Target, a thioredoxin-like fold domain-containing protein from Euplotes crassus: MIDETLGTEFVSNNEEEPVVLLQKIEINKIALLFSAGWCPPSEKFIEKLTEFYNEVNKESKKFEIIYVSADRDQEQFNEHFAKMPWVAIPFDDTERIERLEDLCEPEMIPKLCFLTRNASEVTVDNAREIIEKAEDFAQAMEELGLN

Starting design, a 94-residue minibinder: MFERYVRRLERIVDNVEDPNLRIKWFAVRVLKYLRRLAEDPTEDSMDSFEDIVEDFRDVVEEEADEDFTEEQEDFIEDSLDVAREALRLVERLR

Predicted structure:
Amino acid sequence: MIDETLGTEFVSNNEEEPVVLLQKIEINKIALLFSAGWCPPSEKFIEKLTEFYNEVNKESKKFEIIYVSADRDQEQFNEHFAKMPWVAIPFDDTERIERLEDLCEPEMIPKLCFLTRNASEVTVDNAREIIEKAEDFAQAMEELGLN
Amino acid sequence: MFERYVRRLERIVDNVEDPNLRIKWFAVRVLKYLRRLAEDPTEDSMDSFEDIVEDFRDVVEEEADEDFTEEQEDFIEDSLDVAREALRLVERLR
Repeated sequence: MIDETLGTEFVSNNEEEPVVLLQKIEINKIALLFSAGWCPPSEKFIEKLTEFYNEVNKESKKFEIIYVSADRDQEQFNEHFAKMPWVAIPFDDTERIERLEDLCEPEMIPKLCFLTRNASEVTVDNAREIIEKAEDFAQAMEELGLN
Repeated sequence: MFERYVRRLERIVDNVEDPNLRIKWFAVRVLKYLRRLAEDPTEDSMDSFEDIVEDFRDVVEEEADEDFTEEQEDFIEDSLDVAREALRLVERLR
């Protein structure tokens, strides 16, 4: 069920673990990040999201982010993803990317969607706005159920 | 053969300056789905391509703006032309 939605293997920038298995990430709350290197707002948001991700997970892992790429090609994907400390859907896995786009139906990028525990549906589809508008990260964590 | 449509759309997406970002988002999705179709033309990939082209047309209509620059209008027209030509090939395969 969760493997039918998210797949079983993910890529990471960790040289010691370039392929991450679903069983390692499914124990956490999961968010999908839709973005692309050609989109200027994506870079700014990812900087803030990285700070939030590191703060939330500093004492114990509370959530994982999966990058779902809208990059034009593999090279652009590699450059954009290099800035991210989380995992990604392989760029060439078009079927999985399409499936996740259907699940979250992003009208625009960047977009951050939180999922149910079994990844069957979206619980929060405006997480970008919550993180950007929050007075501080503690407020955003409370609104996203990460505290 | 969908490869020539892939190359045309790649060029259009690569060369656009200052596009409407939502329209470009959907044009890149059309390109991605077209690549899938070019690699493996199945009923599923053809259906997916038809669906994303319909979404793209809807987005273009929603974002329509009398103040679009000539380059913005050309991007839209050129992208839609490729999508429509590729759809005609899909119909011939069915």

The binder lays its second helix across a site made largely of loops. On the target, Trp38, Pro41, Ala70 and the stretch from Pro106 to Ile109 offer nonpolar surface. Arg72 and Asp73 sit on a neighboring loop, and a helix presents the acidic Glu95, Glu98 and Glu101. All structures and outcomes here are computed, with no experimental measurements behind them. Each design makes one or two binder substitutions in the parent, meaning the best design so far, and is compared with it.

Leu21→Lys is predicted to make the binder much less sticky toward the target. In the parent, this helix 2 leucine rests against target Pro41, while the lysine variant cannot be docked with confidence. A likely reason is that a proline ring offers nothing to compensate a charge pushed against it.

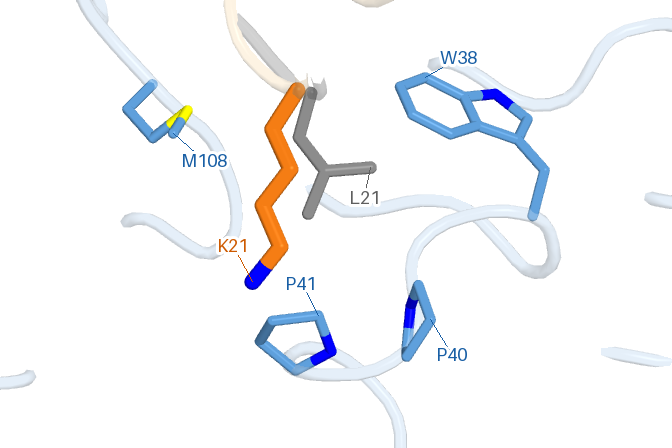
Leu21→Lys, overlaid on the parent's pose near Trp38, Pro40, Pro41 and Met108, with the old side chain gray, the new one orange and target residues blue, as in all close-ups. The close-ups each come from a single predicted structure, whose polar contacts are dashed; the description keeps to bonds found in a majority of the models.

Predicted binding after Val28→Trp + Arg36→Thr, both in helix 2: about the same. Valine lies against target Trp38, whereas the bulkier tryptophan meets Ala70. Threonine gives up the arginine's packing on the acidic helix and its salt bridge to Glu98. Binder Phe26 picks up target Glu107 as several other contacts go, so gains and losses may be cancelling.

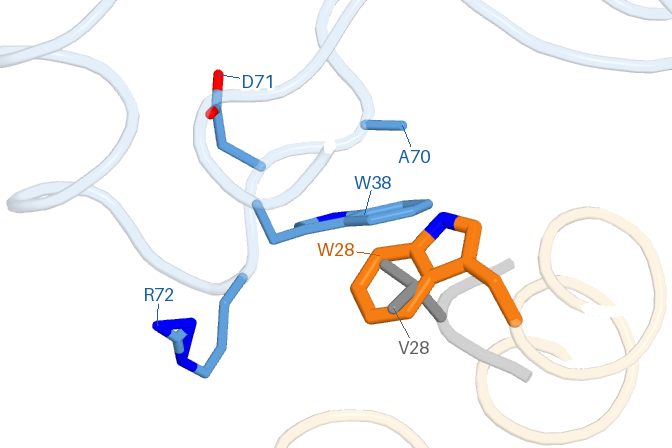
Val28→Trp beside target Trp38, Ala70, Asp71 and Arg72.

For the Arg22→Asn variant, predicted affinity falls sharply. From helix 2, the arginine forms a salt bridge with target Glu107, hydrogen bonds to its backbone and leans on Met108. With asparagine, no reliable binding mode emerges. It is short and neutral, and probably cannot span the gap to this loop.

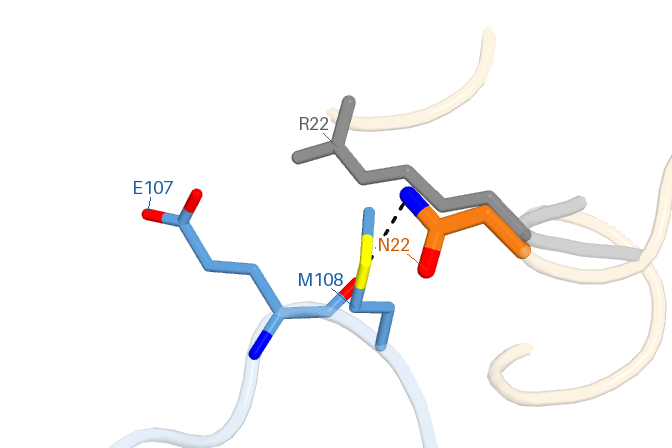
Arg22→Asn with target Glu107 and Met108.

Lys32→Arg makes the binder much stickier in the model, and this design becomes the parent. The helix 2 lysine donates a hydrogen bond to the backbone of target Ser69. Arginine instead lies along Thr94 and Ile97 and forms a salt bridge with Glu101, while binder Leu21 gains contact with Trp38. The charge is unchanged, so the benefit plausibly comes from the longer reach and flat guanidinium group, which can pack and pair at once.

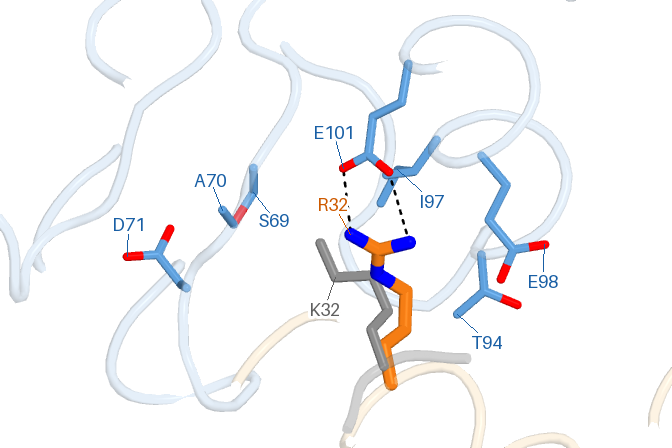
Lys32→Arg among target Ser69, Thr94, Ile97, Glu98 and Glu101.

Expected binding after Lys24→Tyr: essentially unchanged. Both side chains pack from helix 2 onto target Trp38, and tyrosine adds a hydrogen bond to Arg72. However, binder Val28 shifts from Trp38 to Arg72, which may offset the new bond. The parent keeps its lysine.

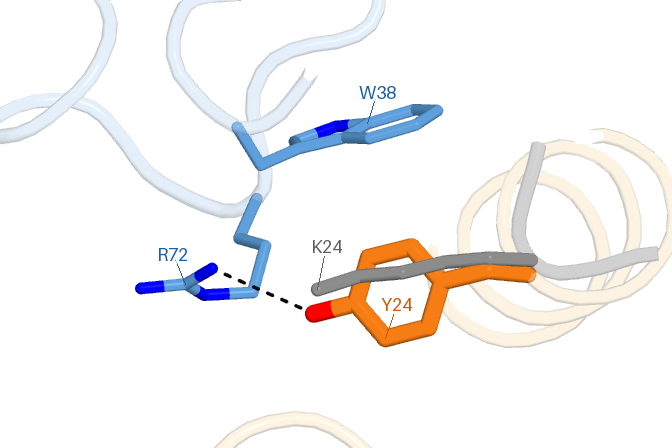
Lys24→Tyr with target Trp38 and Arg72.

With Lys24→Met, predicted affinity rises, and the substitution is carried forward. Methionine covers target Trp38 as lysine does. Elsewhere, binder Trp25 regains a hydrogen bond to the Pro106 backbone, and binder Asp14 comes close to the like-charged Asp73. A flexible, uncharged chain may suit the indole ring better than lysine or a rigid tyrosine, though the contacts alone do not settle it.

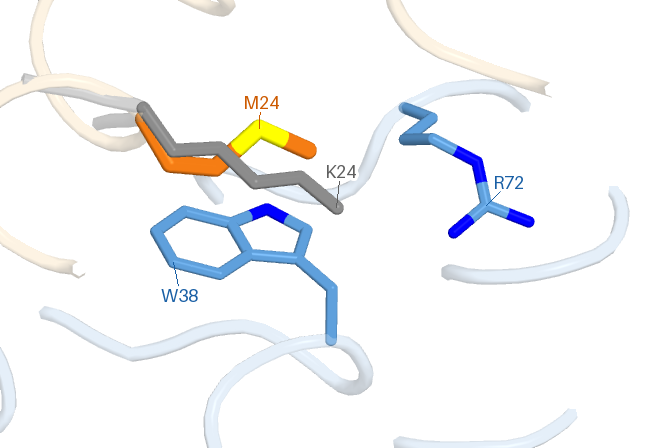
Lys24→Met with target Trp38 and Arg72.

Phe26→Lys + Leu31→Glu leaves the binder about as sticky as the parent in the prediction. Both lie at the fringe of the helix 2 interface. Position 26 goes from grazing target Glu107 to grazing Pro106, and the glutamate turns a marginal contact with Arg72 into a salt bridge. Meanwhile binder Leu21 leaves Trp38 and binder Arg29 stops packing on Glu101. An exposed ion pair competes with water, so it may add little. Neither substitution is kept.

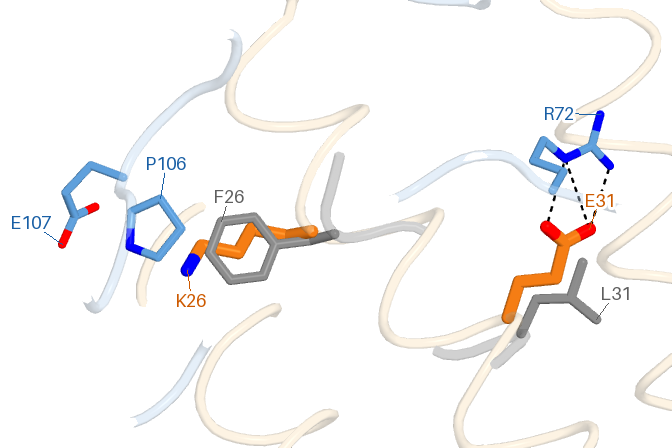
Phe26→Lys + Leu31→Glu near target Arg72, Pro106 and Glu107.

Modelled binding after Arg36→Gln: no real change. The salt bridge from this late helix 2 position to target Glu98 becomes a hydrogen bond, and binder Arg22 recovers its salt bridge to Glu107. Together with the threonine design, this suggests that the charge at 36 is dispensable.

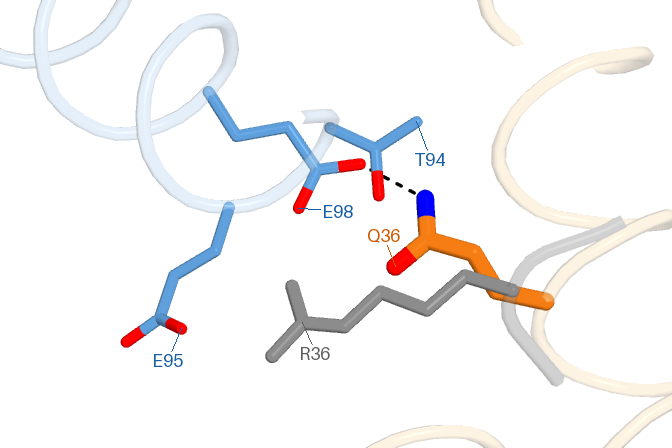
Arg36→Gln facing target Thr94, Glu95 and Glu98.

For Phe26→Tyr, predicted affinity stays level. Phenylalanine only brushes target Glu107, and tyrosine brushes both Pro106 and Glu107. The added hydroxyl finds no steady partner, so the parent stands.

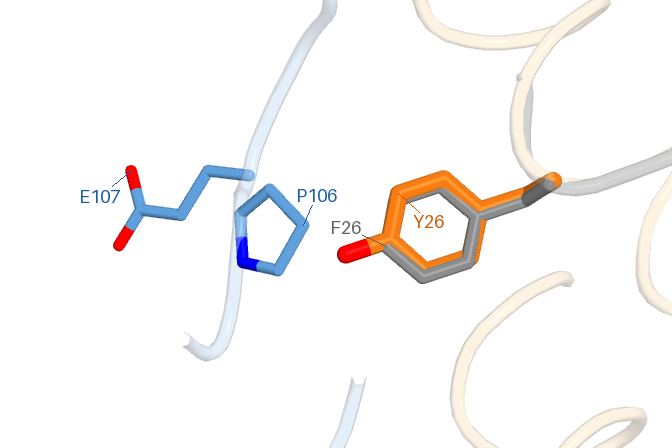
Phe26→Tyr beside target Pro106 and Glu107.

Trp25→Tyr + Glu39→Ala is predicted to make the binder stickier, and the pair forms the new parent. In the middle of helix 2, tryptophan packs on target Ala70, Glu101, Pro106 and Ile109 and hydrogen bonds to the Pro106 backbone. Tyrosine gives up that bond and Glu101 but adds Trp38, Glu107 and Met108. Binder Leu21, Phe26 and Val28 also gain packing, as though the smaller ring lets the helix settle in.

Position 39, at the end of that helix, has no stable target contact either way, although removing a negative charge could help against an acidic surface. The credit cannot be divided between the two substitutions.

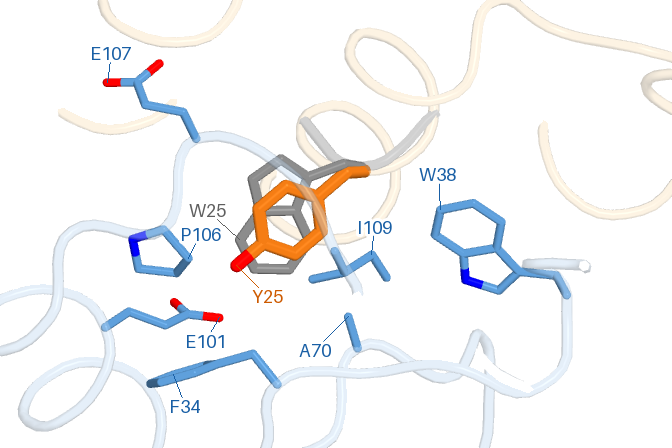
Trp25→Tyr amid target Phe34, Trp38, Ala70, Pro106, Glu107 and Ile109.

Predicted binding after Leu21→Phe + Ser48→Tyr: about the same, so neither is adopted. Leucine now touches target Trp38, Pro41 and Met108, while phenylalanine sits on Pro40 and Pro41, apparently a fair exchange of nonpolar surfaces. In helix 3, serine hardly reaches Glu98 and tyrosine makes no lasting contact.

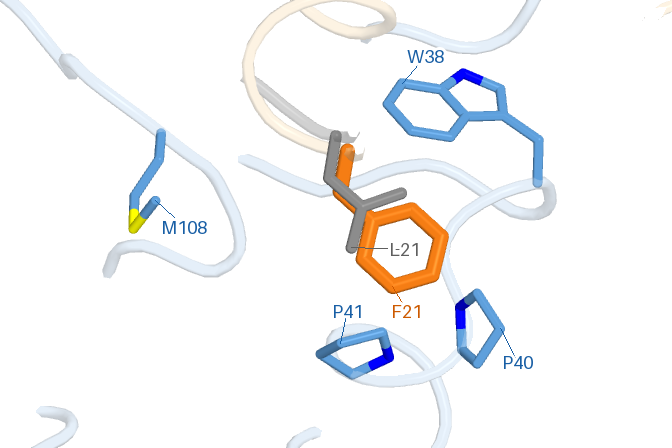
Leu21→Phe with target Trp38, Pro40, Pro41 and Met108.

For the Arg35→Ile variant, computed affinity falls. This helix 2 arginine hydrogen bonds to the backbone of target Arg72. Isoleucine has no side-chain donor and loses touch with the target, and the Leu21 contact with Trp38 and the Arg36 salt bridge to Glu95 go too. The backbone bond probably helps hold this end of the helix in place.

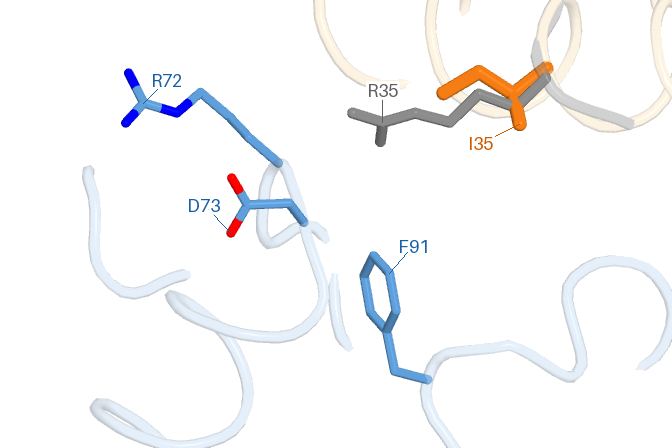
Arg35→Ile near target Arg72, Asp73 and Phe91.

Tyr25→Met + Val28→Met makes the binder far less sticky in the model. Met25 keeps part of the tyrosine's footprint but loses target Ala70 and Pro106, while Met28 touches Trp38 and Arg72 just as valine does. Binder Leu21 also slips off Met108. The missing ring is the likelier cause, since a thin chain fills the hollow less fully, but neither substitution is tested alone.

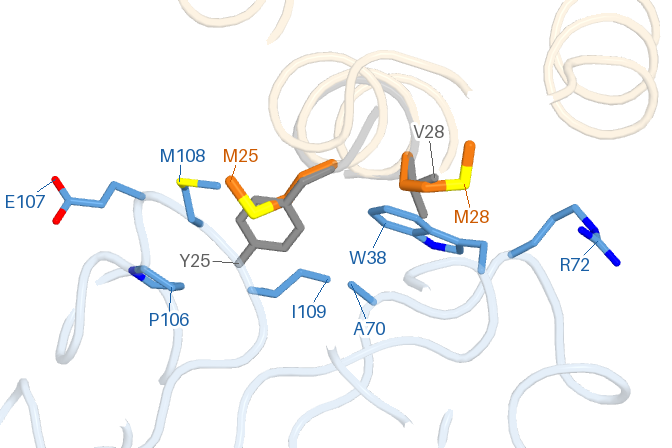
Tyr25→Met + Val28→Met against target Trp38, Ala70, Arg72 and Pro106 to Ile109.

Expected binding after Asp14→Glu: unchanged. From helix 1, aspartate pairs with target Arg72 while sitting near the negative Asp73. Glutamate loses the salt bridge and stays near Asp73, so this peripheral pairing seems to count for little.

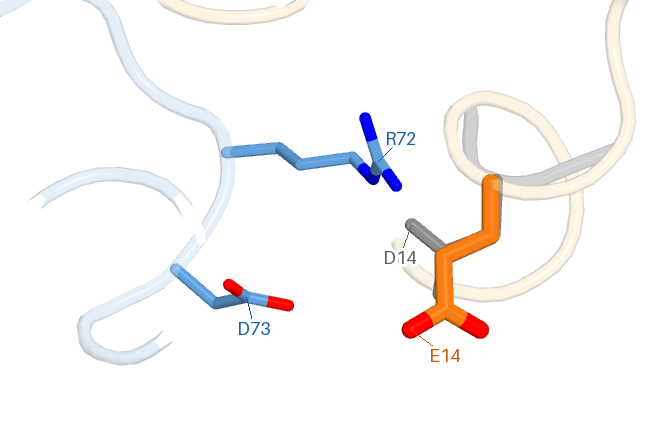
Asp14→Glu with target Arg72 and Asp73.

With Phe26→Tyr + Arg29→Met, predicted affinity drops steeply. The helix 2 arginine packs against target Glu101 and forms a salt bridge with it, whereas methionine scarcely reaches it. Position 26 loosens on Glu107, and binder Arg22 loses its backbone hydrogen bond there. Because Phe26→Tyr alone is neutral in an earlier parent, suspicion falls mainly on the loss of Arg29.

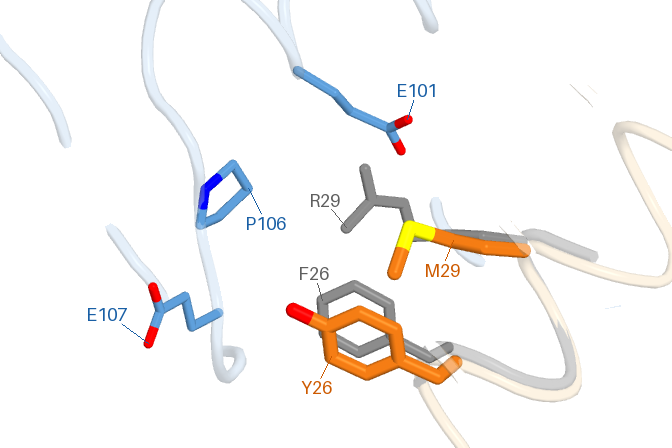
Phe26→Tyr + Arg29→Met near target Glu101, Pro106 and Glu107.

Leu21→Tyr + Arg29→Leu is predicted to leave the binder less sticky. Tyrosine trades target Trp38 and Met108 for Pro40 while keeping Pro41, the same shift that appears tolerated with phenylalanine. Leucine loses the Glu101 salt bridge, and binder Arg32 comes off Ile97. This again points to position 29, where a nonpolar group has little to offer a carboxylate, although the tyrosine may contribute.

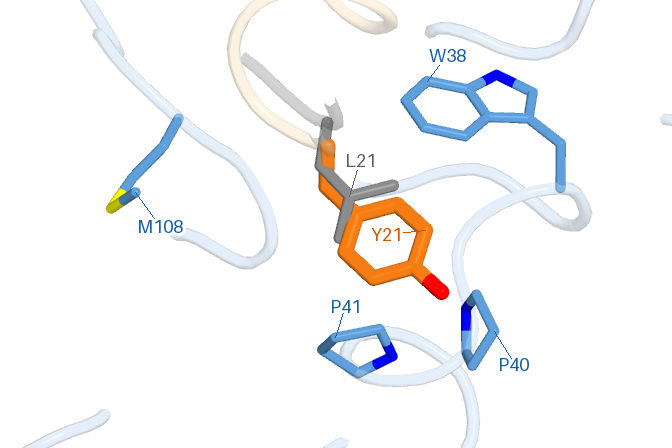
Leu21→Tyr with target Trp38, Pro40, Pro41 and Met108.

Modelled binding after Met24→Lys + Ala39→Arg: about the same, and the parent is retained. The restored lysine still packs on target Trp38, and Arg39, like alanine, finds no steady partner. Binder Leu21 and Val28 lose Trp38 and Arg72, respectively. Methionine's earlier advantage may depend on its surroundings, or the extra positive charge at 39 may make up for its loss.

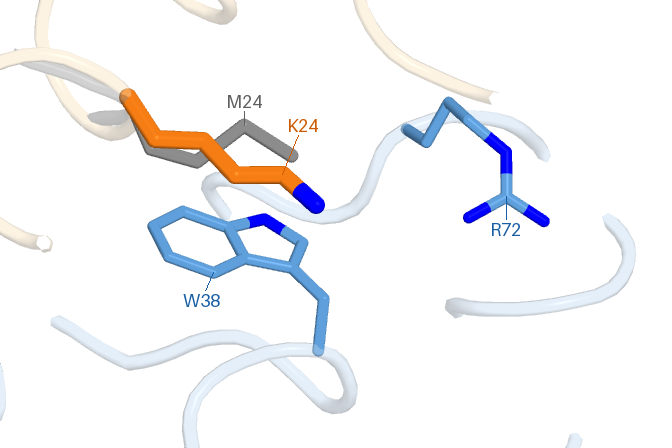
Met24→Lys with target Trp38 and Arg72.

For Arg22→Lys, predicted affinity holds level. Lysine loses both the salt bridge and the backbone hydrogen bond to target Glu107, yet still lies against Glu107 and Met108. Given the asparagine result, a long, positive side chain seems to matter more here than those particular bonds.

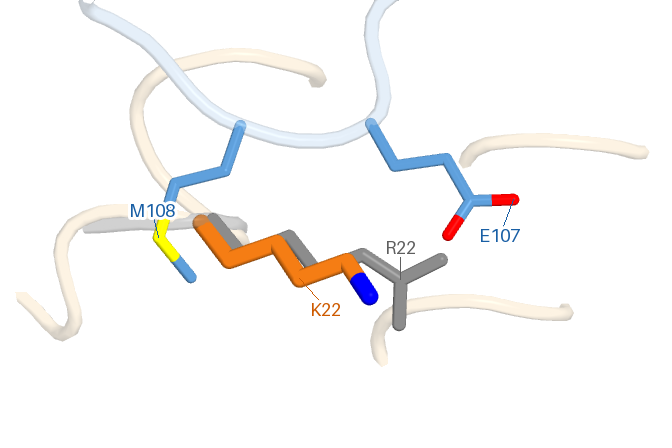
Arg22→Lys with target Glu107 and Met108.

The best design overall carries Lys24→Met + Trp25→Tyr + Lys32→Arg + Glu39→Ala. It is predicted to bind far better than the starting design, with a confidently modelled interface.

Final sequence: MFERYVRRLERIVDNVEDPNLRIMYFAVRVLRYLRRLAADPTEDSMDSFEDIVEDFRDVVEEEADEDFTEEQEDFIEDSLDVAREALRLVERLR

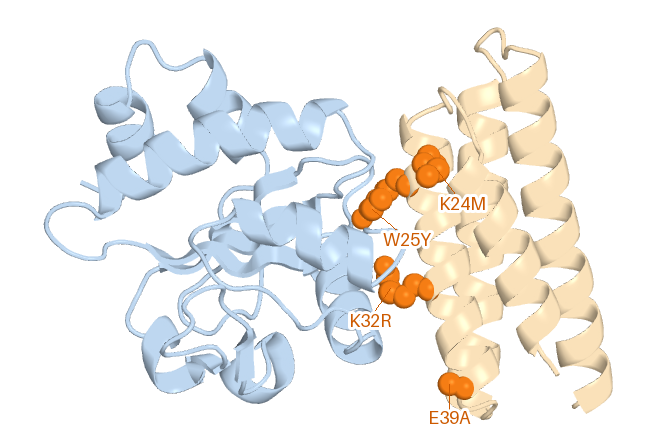
The final complex, with the target pale blue, the binder pale orange and the side chains that differ from the start as orange spheres.

For this target, the predictions favor one helix that combines nonpolar packing with long basic side chains. Binder position 21 wants a hydrophobic residue against target Pro41, and 25 an aromatic ring between Trp38, Ala70 and the Pro106 to Ile109 loop, with tyrosine in the best design. Methionine at 24 and valine at 28 complete the cover over Trp38, though both allow alternatives. Arginines at 29 and 32 engage target Glu101, with 32 also packing on Thr94 and Ile97. Arginine at 35 holds the Arg72 backbone, and either arginine or lysine at 22 reaches Glu107 and Met108.

Positions 14, 26, 31, 36 and 48 look tolerant of the changes tried, and an added polar bond at the rim is no guarantee of a predicted gain. The predictions argue against lysine at 21, a short neutral residue at 22 and a nonpolar one at 35. On the less direct evidence of paired substitutions, also avoid removing the ring at 25 or the positive charge at 29.